Redesigning an antibody Fv against a Streptomyces monooxygenase

The target was an antibiotic biosynthesis monooxygenase from Streptomyces, or possibly one domain of it. Its site joined a helical face to a neighbouring strand, mixing hydrophobic surface with exposed charges.

Target sequence: MQPAAIEVVRFTVDPANTDKLLAEHPRFAAAVRENCEGLRSLKLLRVDERTWIDVAEWETRAHALKAAEALPELPACRPLFALIDEGLSMDVGEIAAQD

Starting Fv: VH: EVKLEESGGGLVQPGGSLKLSCAASGFDIDDYRMSWVRQTPDKRLELVAATKHDGDKTYYPDSVKGRFTISRDRAKNTLYLQMSSLKSEDTAMYYCTRGEFLYFGPFDYWGQGTLVTVSA VL: DIVMTQSQKFMSTSVGDRVTVTCKASQNINKVFAWYQQKPGQSPKGLIYSANIRASGVPDRFIGSGSGTDFTLTISNVQSGDLAEYFCQQGRNNRYTFGAGTKLELK

The predicted pose of the binder on its target:
Amino acid sequence: MQPAAIEVVRFTVDPANTDKLLAEHPRFAAAVRENCEGLRSLKLLRVDERTWIDVAEWETRAHALKAAEALPELPACRPLFALIDEGLSMDVGEIAAQD
Amino acid sequence: EVKLEESGGGLVQPGGSLKLSCAASGFDIDDYRMSWVRQTPDKRLELVAATKHDGDKTYYPDSVKGRFTISRDRAKNTLYLQMSSLKSEDTAMYYCTRGEFLYFGPFDYWGQGTLVTVSA
Amino acid sequence: DIVMTQSQKFMSTSVGDRVTVTCKASQNINKVFAWYQQKPGQSPKGLIYSANIRASGVPDRFIGSGSGTDFTLTISNVQSGDLAEYFCQQGRNNRYTFGAGTKLELK
């Protein structure tokens, strides 16, 4: 039995495309739920004018990594990916403690 | 199935020109970042041209800036590299590559390469 | 441009060994970093992305680590099929640069 996992992806978007990002993100989330197993939640955080973080909880780390492999090939995800100017980090951590 | 197939390499004299082609299948090149990466005889890898999804922004390192031009033919799903004023140091295997931002790795697929030799 | 330094050009090893390939960036690149494997006569192949995420089909004995400026690729239980050259790469500001490569050889 594997613990639940949190995926954190930090990236930038040209500020002129903020409205497009916000419009596309729900479509991206729907595509992930339709095509990948184990997504529990997905939140888009705005850090500053151009910096954003996606925070996803997955049933397991393996689910998160399998989704990361599949998503670049999904046509429904490409409009979101086209808005990303630079990816800064991706981390997938298993939950070791929780209150 | 993603495939990238380069062509157009060959032997050319210094000062000459070549146009490389990269035929893409299994995906639309307008949906991805596309690049040319070369590998010199000493095995060093160097990006020589890159373009974003929509082709609005291009990047060239100083070593080739003003001499090389990346372009696309959307109808043929083909990427090009126009090379001019070639020098002996441009001798390399030239790879066409596809990239994706989410994984922070810009080269998830590579072609087989096409050899360019610049020799007097 | 950000310079990627792989200080070892060659590394000798035996089947079953553990080896560590290192790469240092000239400035902070966060985790915008990848490892590529190139076997003789083949094109490079993506191995590790985002410093520590294995590409599809890569065995779990390949472990990437690091953030900022110092990065490592550890190969445990080395197999004869791991004979290859390994290149690191950074992509900050969409300006991709590569290390000079580290060739893994069997003793």

H: and L: mark the binder's heavy and light chains, and residues without a prefix belong to the target. Numbering runs sequentially along each chain rather than by an antibody scheme. All structures and binding changes here were computed, and none was confirmed by measurement.

In the starting model, CDR-H3 lay against A68, P72 and F81 on the helices. The light chain followed the strand from D85 to D91, with salt bridges from L:R92 to E86 and from L:K31 to D91. Each round added substitutions to the running best.

Round 1 combined H:Y32R, H:Y103V and L:K31H, and predicted affinity went down. H:R32 traded a hydrogen bond to the P72 backbone for a salt bridge with E73, while the small valine lost the tyrosine's packing on A68 and M90. In CDR-L1, histidine still rested on S89 but gave up both the D91 salt bridge and a backbone pairing with L88. Those losses plausibly outweighed the new charge pair.

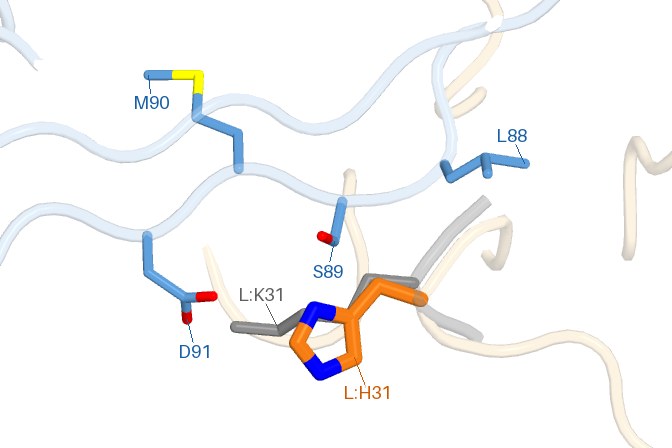
L:K31H beside L88, S89, M90 and D91, with the old side chain gray, the new one orange and target residues blue. Each close-up shows one of several predicted models, with close polar atoms joined by dashes; the text follows the consensus of the predictions, so the two can differ.

Round 2 brought H:K57E, H:L102R and H:F104A. Against the running best, the modelled hold was neither firmer nor looser. In CDR-H3, leucine had packed on V9 and F81; arginine lay on F81 and I84 and hydrogen-bonded to the A68 backbone. Its long aliphatic stem can stand in for a hydrophobic residue while its tip reaches a carbonyl. The other two positions had little contact before or after.

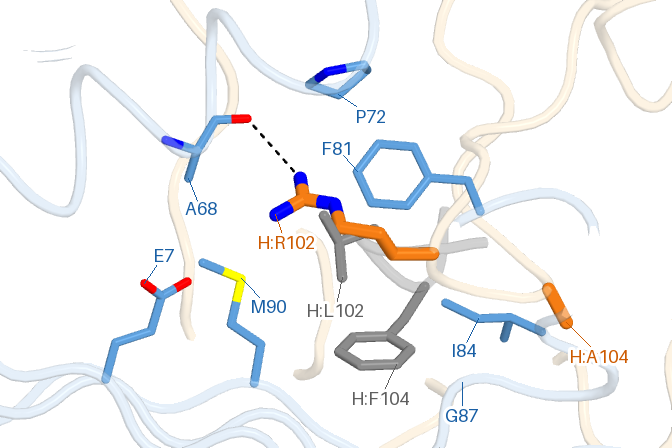
H:L102R and H:F104A among target residues including A68, F81, I84 and G87.

The changes in round 3 were H:F101M and L:I53R, and the computed effect on binding was about nil. The flexible H:M101 settled onto F81, which phenylalanine had only brushed, and L:R53 packed on M90. However, hydrogen bonds from L:S50 to the M90 backbone and from L:S56 to E69 disappeared, perhaps cancelling the gains.

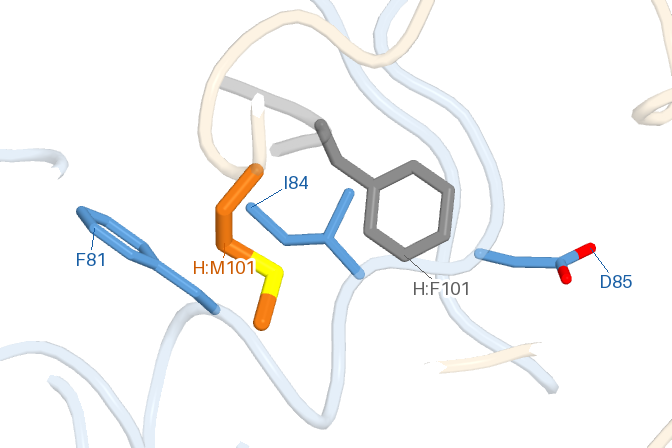
H:F101M near F81, I84 and D85.

With L:N30Y and L:G91P in round 4, predicted affinity fell. Tyrosine grazed L88 just as asparagine had, and proline lost glycine's faint contact with E86. The hydrogen bonds from L:K31 and L:S50 to the strand's backbone went too, as did the one from H:Y32 to P72. Proline's restricted geometry may have distorted CDR-L3, though it was not tested alone.

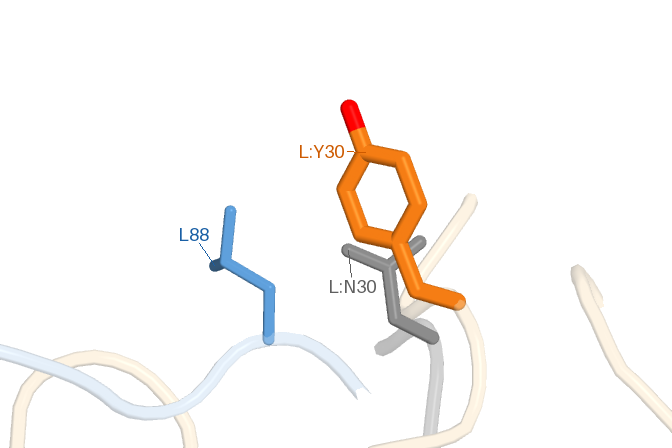
L:N30Y next to L88.

Round 5 introduced H:E100D, H:F101P and L:N94F, and the modelled hold was firmer. The shorter H:D100 withdrew from P72 and F81, and H:P101 took over that packing. A compact nonpolar ring seems a better match for this patch than a glutamate, and it may also have stiffened the loop. L:F94 and H:R33 both lost hydrogen bonds to the D85 backbone, while L:N30 gained packing on L88. No single substitution could be credited, and all three were carried forward as the running best.

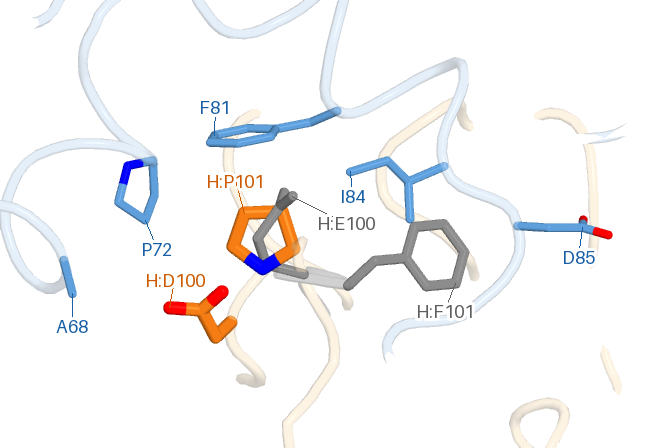
H:F101P and H:E100D with A68, P72, F81, I84 and D85.

Round 6 tried H:K52E, L:N30F and L:K31L, which left predicted binding far weaker. No reliable bound arrangement emerged, so the new contacts could not be read. The substitutions did remove the lysine that paired with D91 and put an acid near D85, both likely handicaps against so acidic a strand.

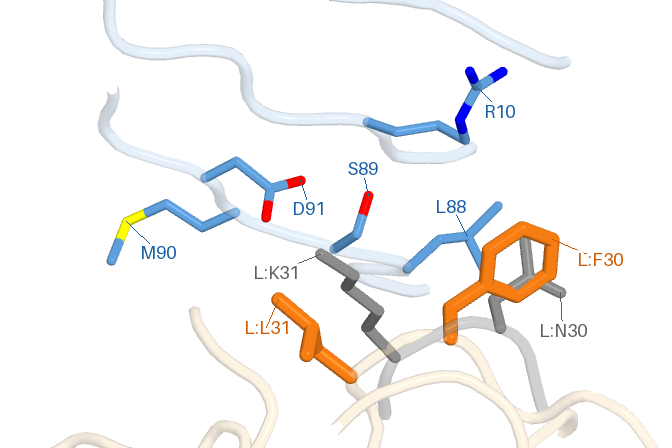
L:K31L and L:N30F with R10, L88, S89, M90 and D91.

For H:Y32H with L:R92I, in round 7, predicted affinity dropped sharply. Histidine kept the tyrosine's hydrogen bond to E73 but not its packing on P72 and E73. In CDR-L3, isoleucine could not replace the arginine's salt bridge and scarcely reached E86. Losing that bridge was a likely cost, although the loss of packing at H:32 may have contributed.

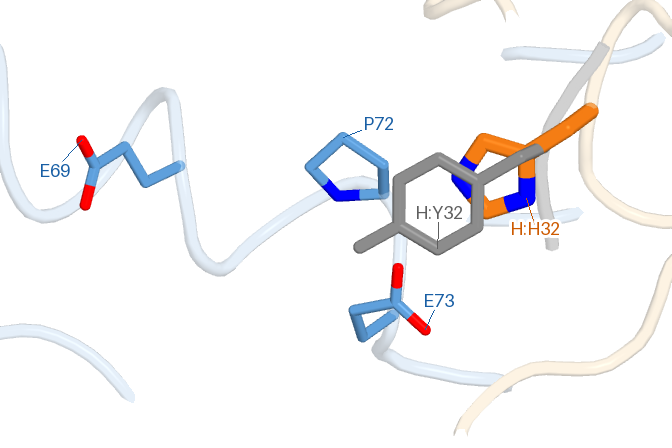
H:Y32H beside E69, P72 and E73.

Round 8 removed two hydroxyls through H:Y32F and H:Y103F, and the computed hold was much like that of the running best. H:F32 still packed on P72 and E73 without the hydrogen bond, suggesting that the hydroxyl was dispensable. H:Y103 had no stable contact in this background, and phenylalanine only skimmed E86.

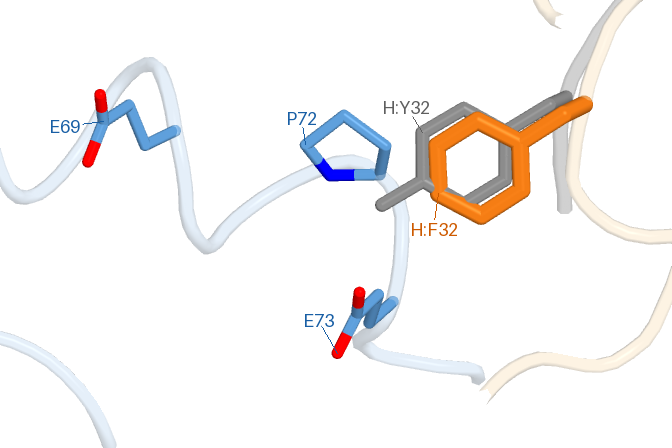
H:Y32F beside E69, P72 and E73.

In round 9 the substitutions were H:D54L, H:K57N and L:K31L, and the modelled grip became far looser. Neither CDR-H2 position made a lasting contact before or after. L:L31 retained packing on S89 but lost the D91 salt bridge and the L88 backbone pairing, as histidine had. This pointed to the lysine as an anchor, its charge perhaps holding the loop where the two backbones could pair.

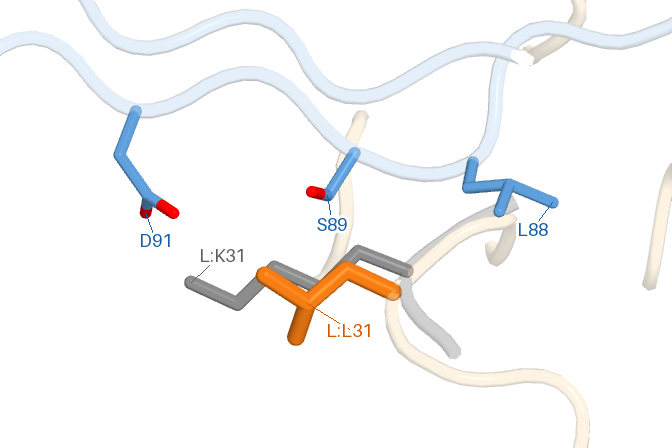
L:K31L against L88, S89 and D91.

Round 10 made H:G26R, H:L102N and H:F104P, and predicted affinity declined. H:R26 lost glycine's marginal contact with E73, but H:N102 still packed on F81 and H:P104 on G87. The contacts did not really explain the decline, though a short polar amide is probably a poorer partner for an aromatic ring than leucine.

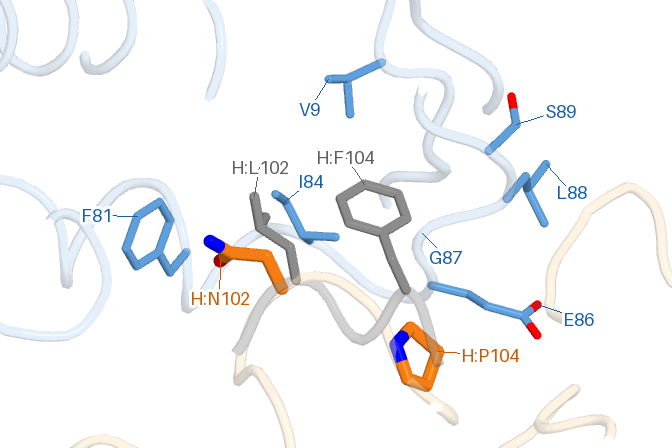
H:L102N and H:F104P among target residues including V9, F81, I84 and G87.

Round 11 paired H:F27M with H:L102Q, and the computed hold was looser than that of the running best. Methionine lost a slight contact with E73. Glutamine hydrogen-bonded to the A68 backbone but gave up the packing on F81, whereas arginine in round 2 had managed both. The hydrogen bond alone apparently did not make up for leaving the hydrophobic patch.

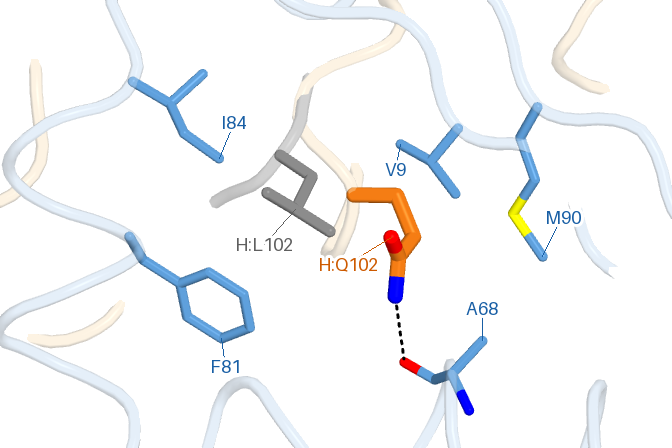
H:L102Q with V9, A68, F81, I84 and M90.

The changes in round 12 were H:L102R and L:N30E, and the predicted effect was tighter binding. Arginine kept the packing on F81, extended it to P72 and hydrogen-bonded to the A68 backbone. L:E30 stayed on L88 and added a salt bridge with R10, a basic residue beside the acidic strand. Elsewhere, H:D31 packed on R78, H:H53 on A82, and H:R33 bonded to the I84 backbone. Both substitutions entered the running best, their separate shares unknown.

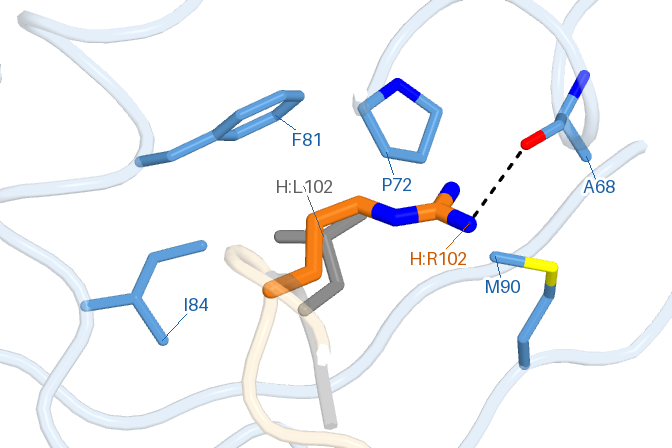
H:L102R with A68, P72, F81, I84 and M90.

With H:Y103R and H:F104A in round 13, predicted affinity went down. Position H:103 merely exchanged glancing contacts. H:F104, however, now lay across V9, G87, S89 and M90, and alanine replaced all that with packing on L88. H:R102 also lost its A68 hydrogen bond, and both it and H:P101 left P72. The ring may have become a support for the loop, which would explain why alanine was tolerated in round 2, when the ring had no stable contact.

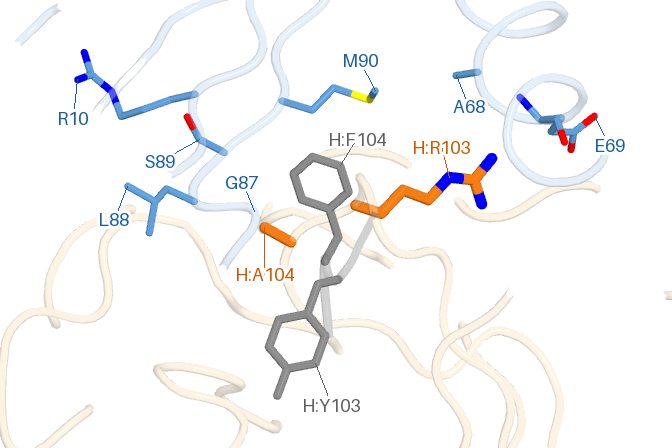
H:F104A and H:Y103R among target residues including A68, G87, L88, S89 and M90.

Round 14 combined H:K52W, H:Y103H and L:S56N, and the modelled hold was no firmer or looser than the running best. Tryptophan forfeited the salt bridge with D85, and H:P101 left F81. Histidine, where tyrosine had hardly engaged, packed on I84 and bonded to the backbones of I84 and G87, possibly compensating. L:N56 reproduced the serine's contacts with E69.

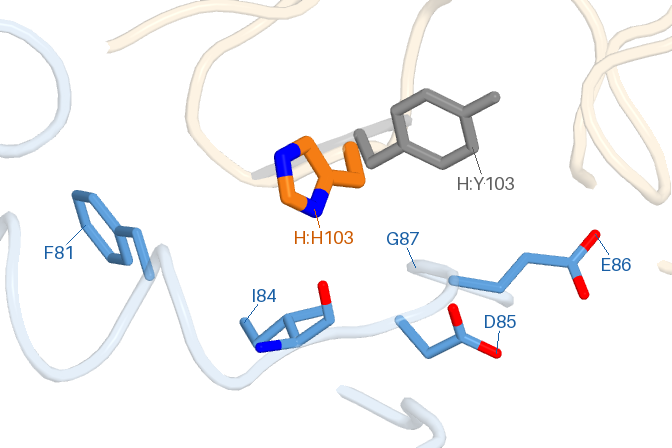
H:Y103H near F81, I84, D85, E86 and G87.

Round 15 applied H:Y103F and L:G91D, and computed binding weakened. H:F103 found M90, but H:P101 and H:R102 came off F81, where H:F104 moved in, and the A68 hydrogen bond was lost. L:D91 grazed E86 as glycine had, now bringing like charges together. Since H:Y103F had been tolerated in round 8, the aspartate was the likelier cause, though the background differed.

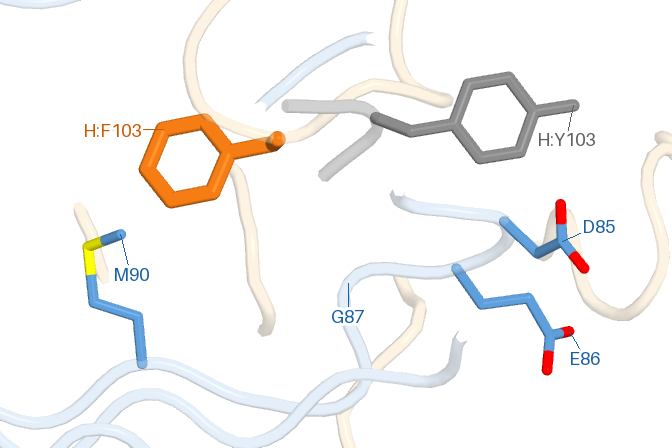
H:Y103F near D85, E86, G87 and M90.

For H:Y32F, L:S56N and L:R92T in round 16, predicted affinity was lower. H:F32 exchanged a hydrogen bond to R78 for packing on P72 and E73, and L:N56 again preserved the E69 contacts. Threonine, short and uncharged, lost the salt bridge with E86. The other two substitutions had each appeared in neutral rounds, so suspicion fell on losing L:R92, consistent with round 7.

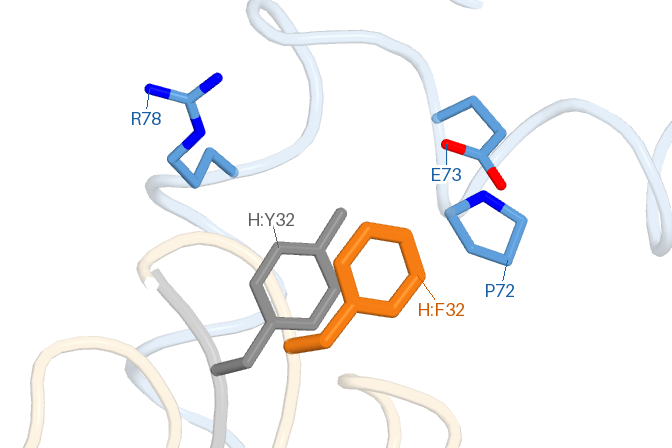
H:Y32F with P72, E73 and R78.

Round 17 tried H:Y32F, H:K57E and L:N52T, and the modelled hold was firmer than that of the running best. This time H:F32 packed on R78 in place of the tyrosine's hydrogen bond, a reasonable arrangement for an aromatic ring and an arginine. H:E57 lost a faint contact with D85, and L:T52 stayed at the fringe of M90 and D91. These modest shifts did not clearly explain the gain. All three substitutions were kept.

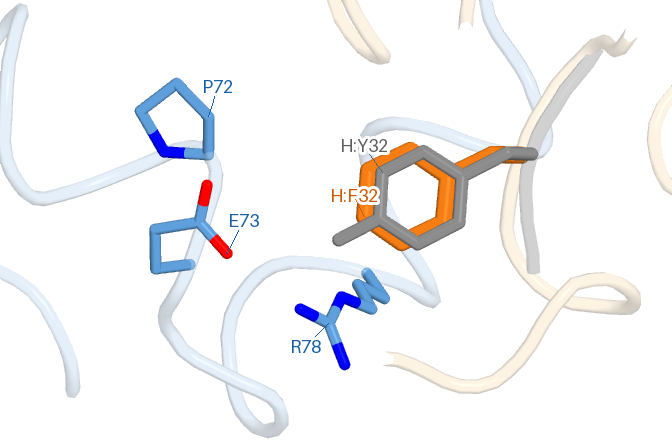
H:Y32F with P72, E73 and R78.

That design was the overall best, predicted to bind far better than the start through a confidently modelled interface. It carried H:Y32F, H:K57E, H:E100D, H:F101P, H:L102R, L:N30E, L:N52T and L:N94F.

Final Fv: VH: EVKLEESGGGLVQPGGSLKLSCAASGFDIDDFRMSWVRQTPDKRLELVAATKHDGDETYYPDSVKGRFTISRDRAKNTLYLQMSSLKSEDTAMYYCTRGDPRYFGPFDYWGQGTLVTVSA VL: DIVMTQSQKFMSTSVGDRVTVTCKASQNIEKVFAWYQQKPGQSPKGLIYSATIRASGVPDRFIGSGSGTDFTLTISNVQSGDLAEYFCQQGRNFRYTFGAGTKLELK

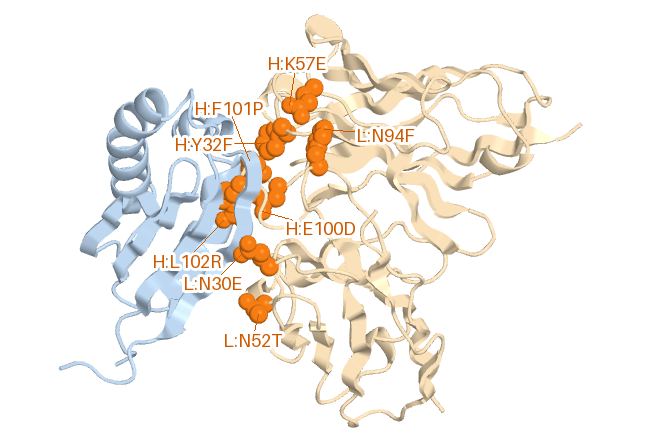
The whole final complex, with the target pale blue, the binder pale orange and side chains that differ from the start as orange spheres.

Along the strand, the predictions favored complementary charges backed by backbone hydrogen bonds. The clearest cases were lysine at L:31, pairing with D91 and the L88 backbone, and arginine at L:92 facing E86. Every variant that replaced either fared worse, though always alongside other substitutions. Glutamate at L:30 suited R10 while staying on L88, and the salt bridge from H:K52 to D85 appeared more negotiable.

On the helices, the predictions favored nonpolar cover for P72 and F81, supplied by proline at H:101 and by an arginine at H:102 that also reached the A68 backbone. R78 took an acid at H:31 and an aromatic ring at H:32, and E73 paired with H:R98. The models argued against amides at H:102, proline or aspartate in place of L:G91, and trimming H:F104 once it lay against the strand. Above all, they disfavored trading the light chain's basic anchors for uncharged side chains.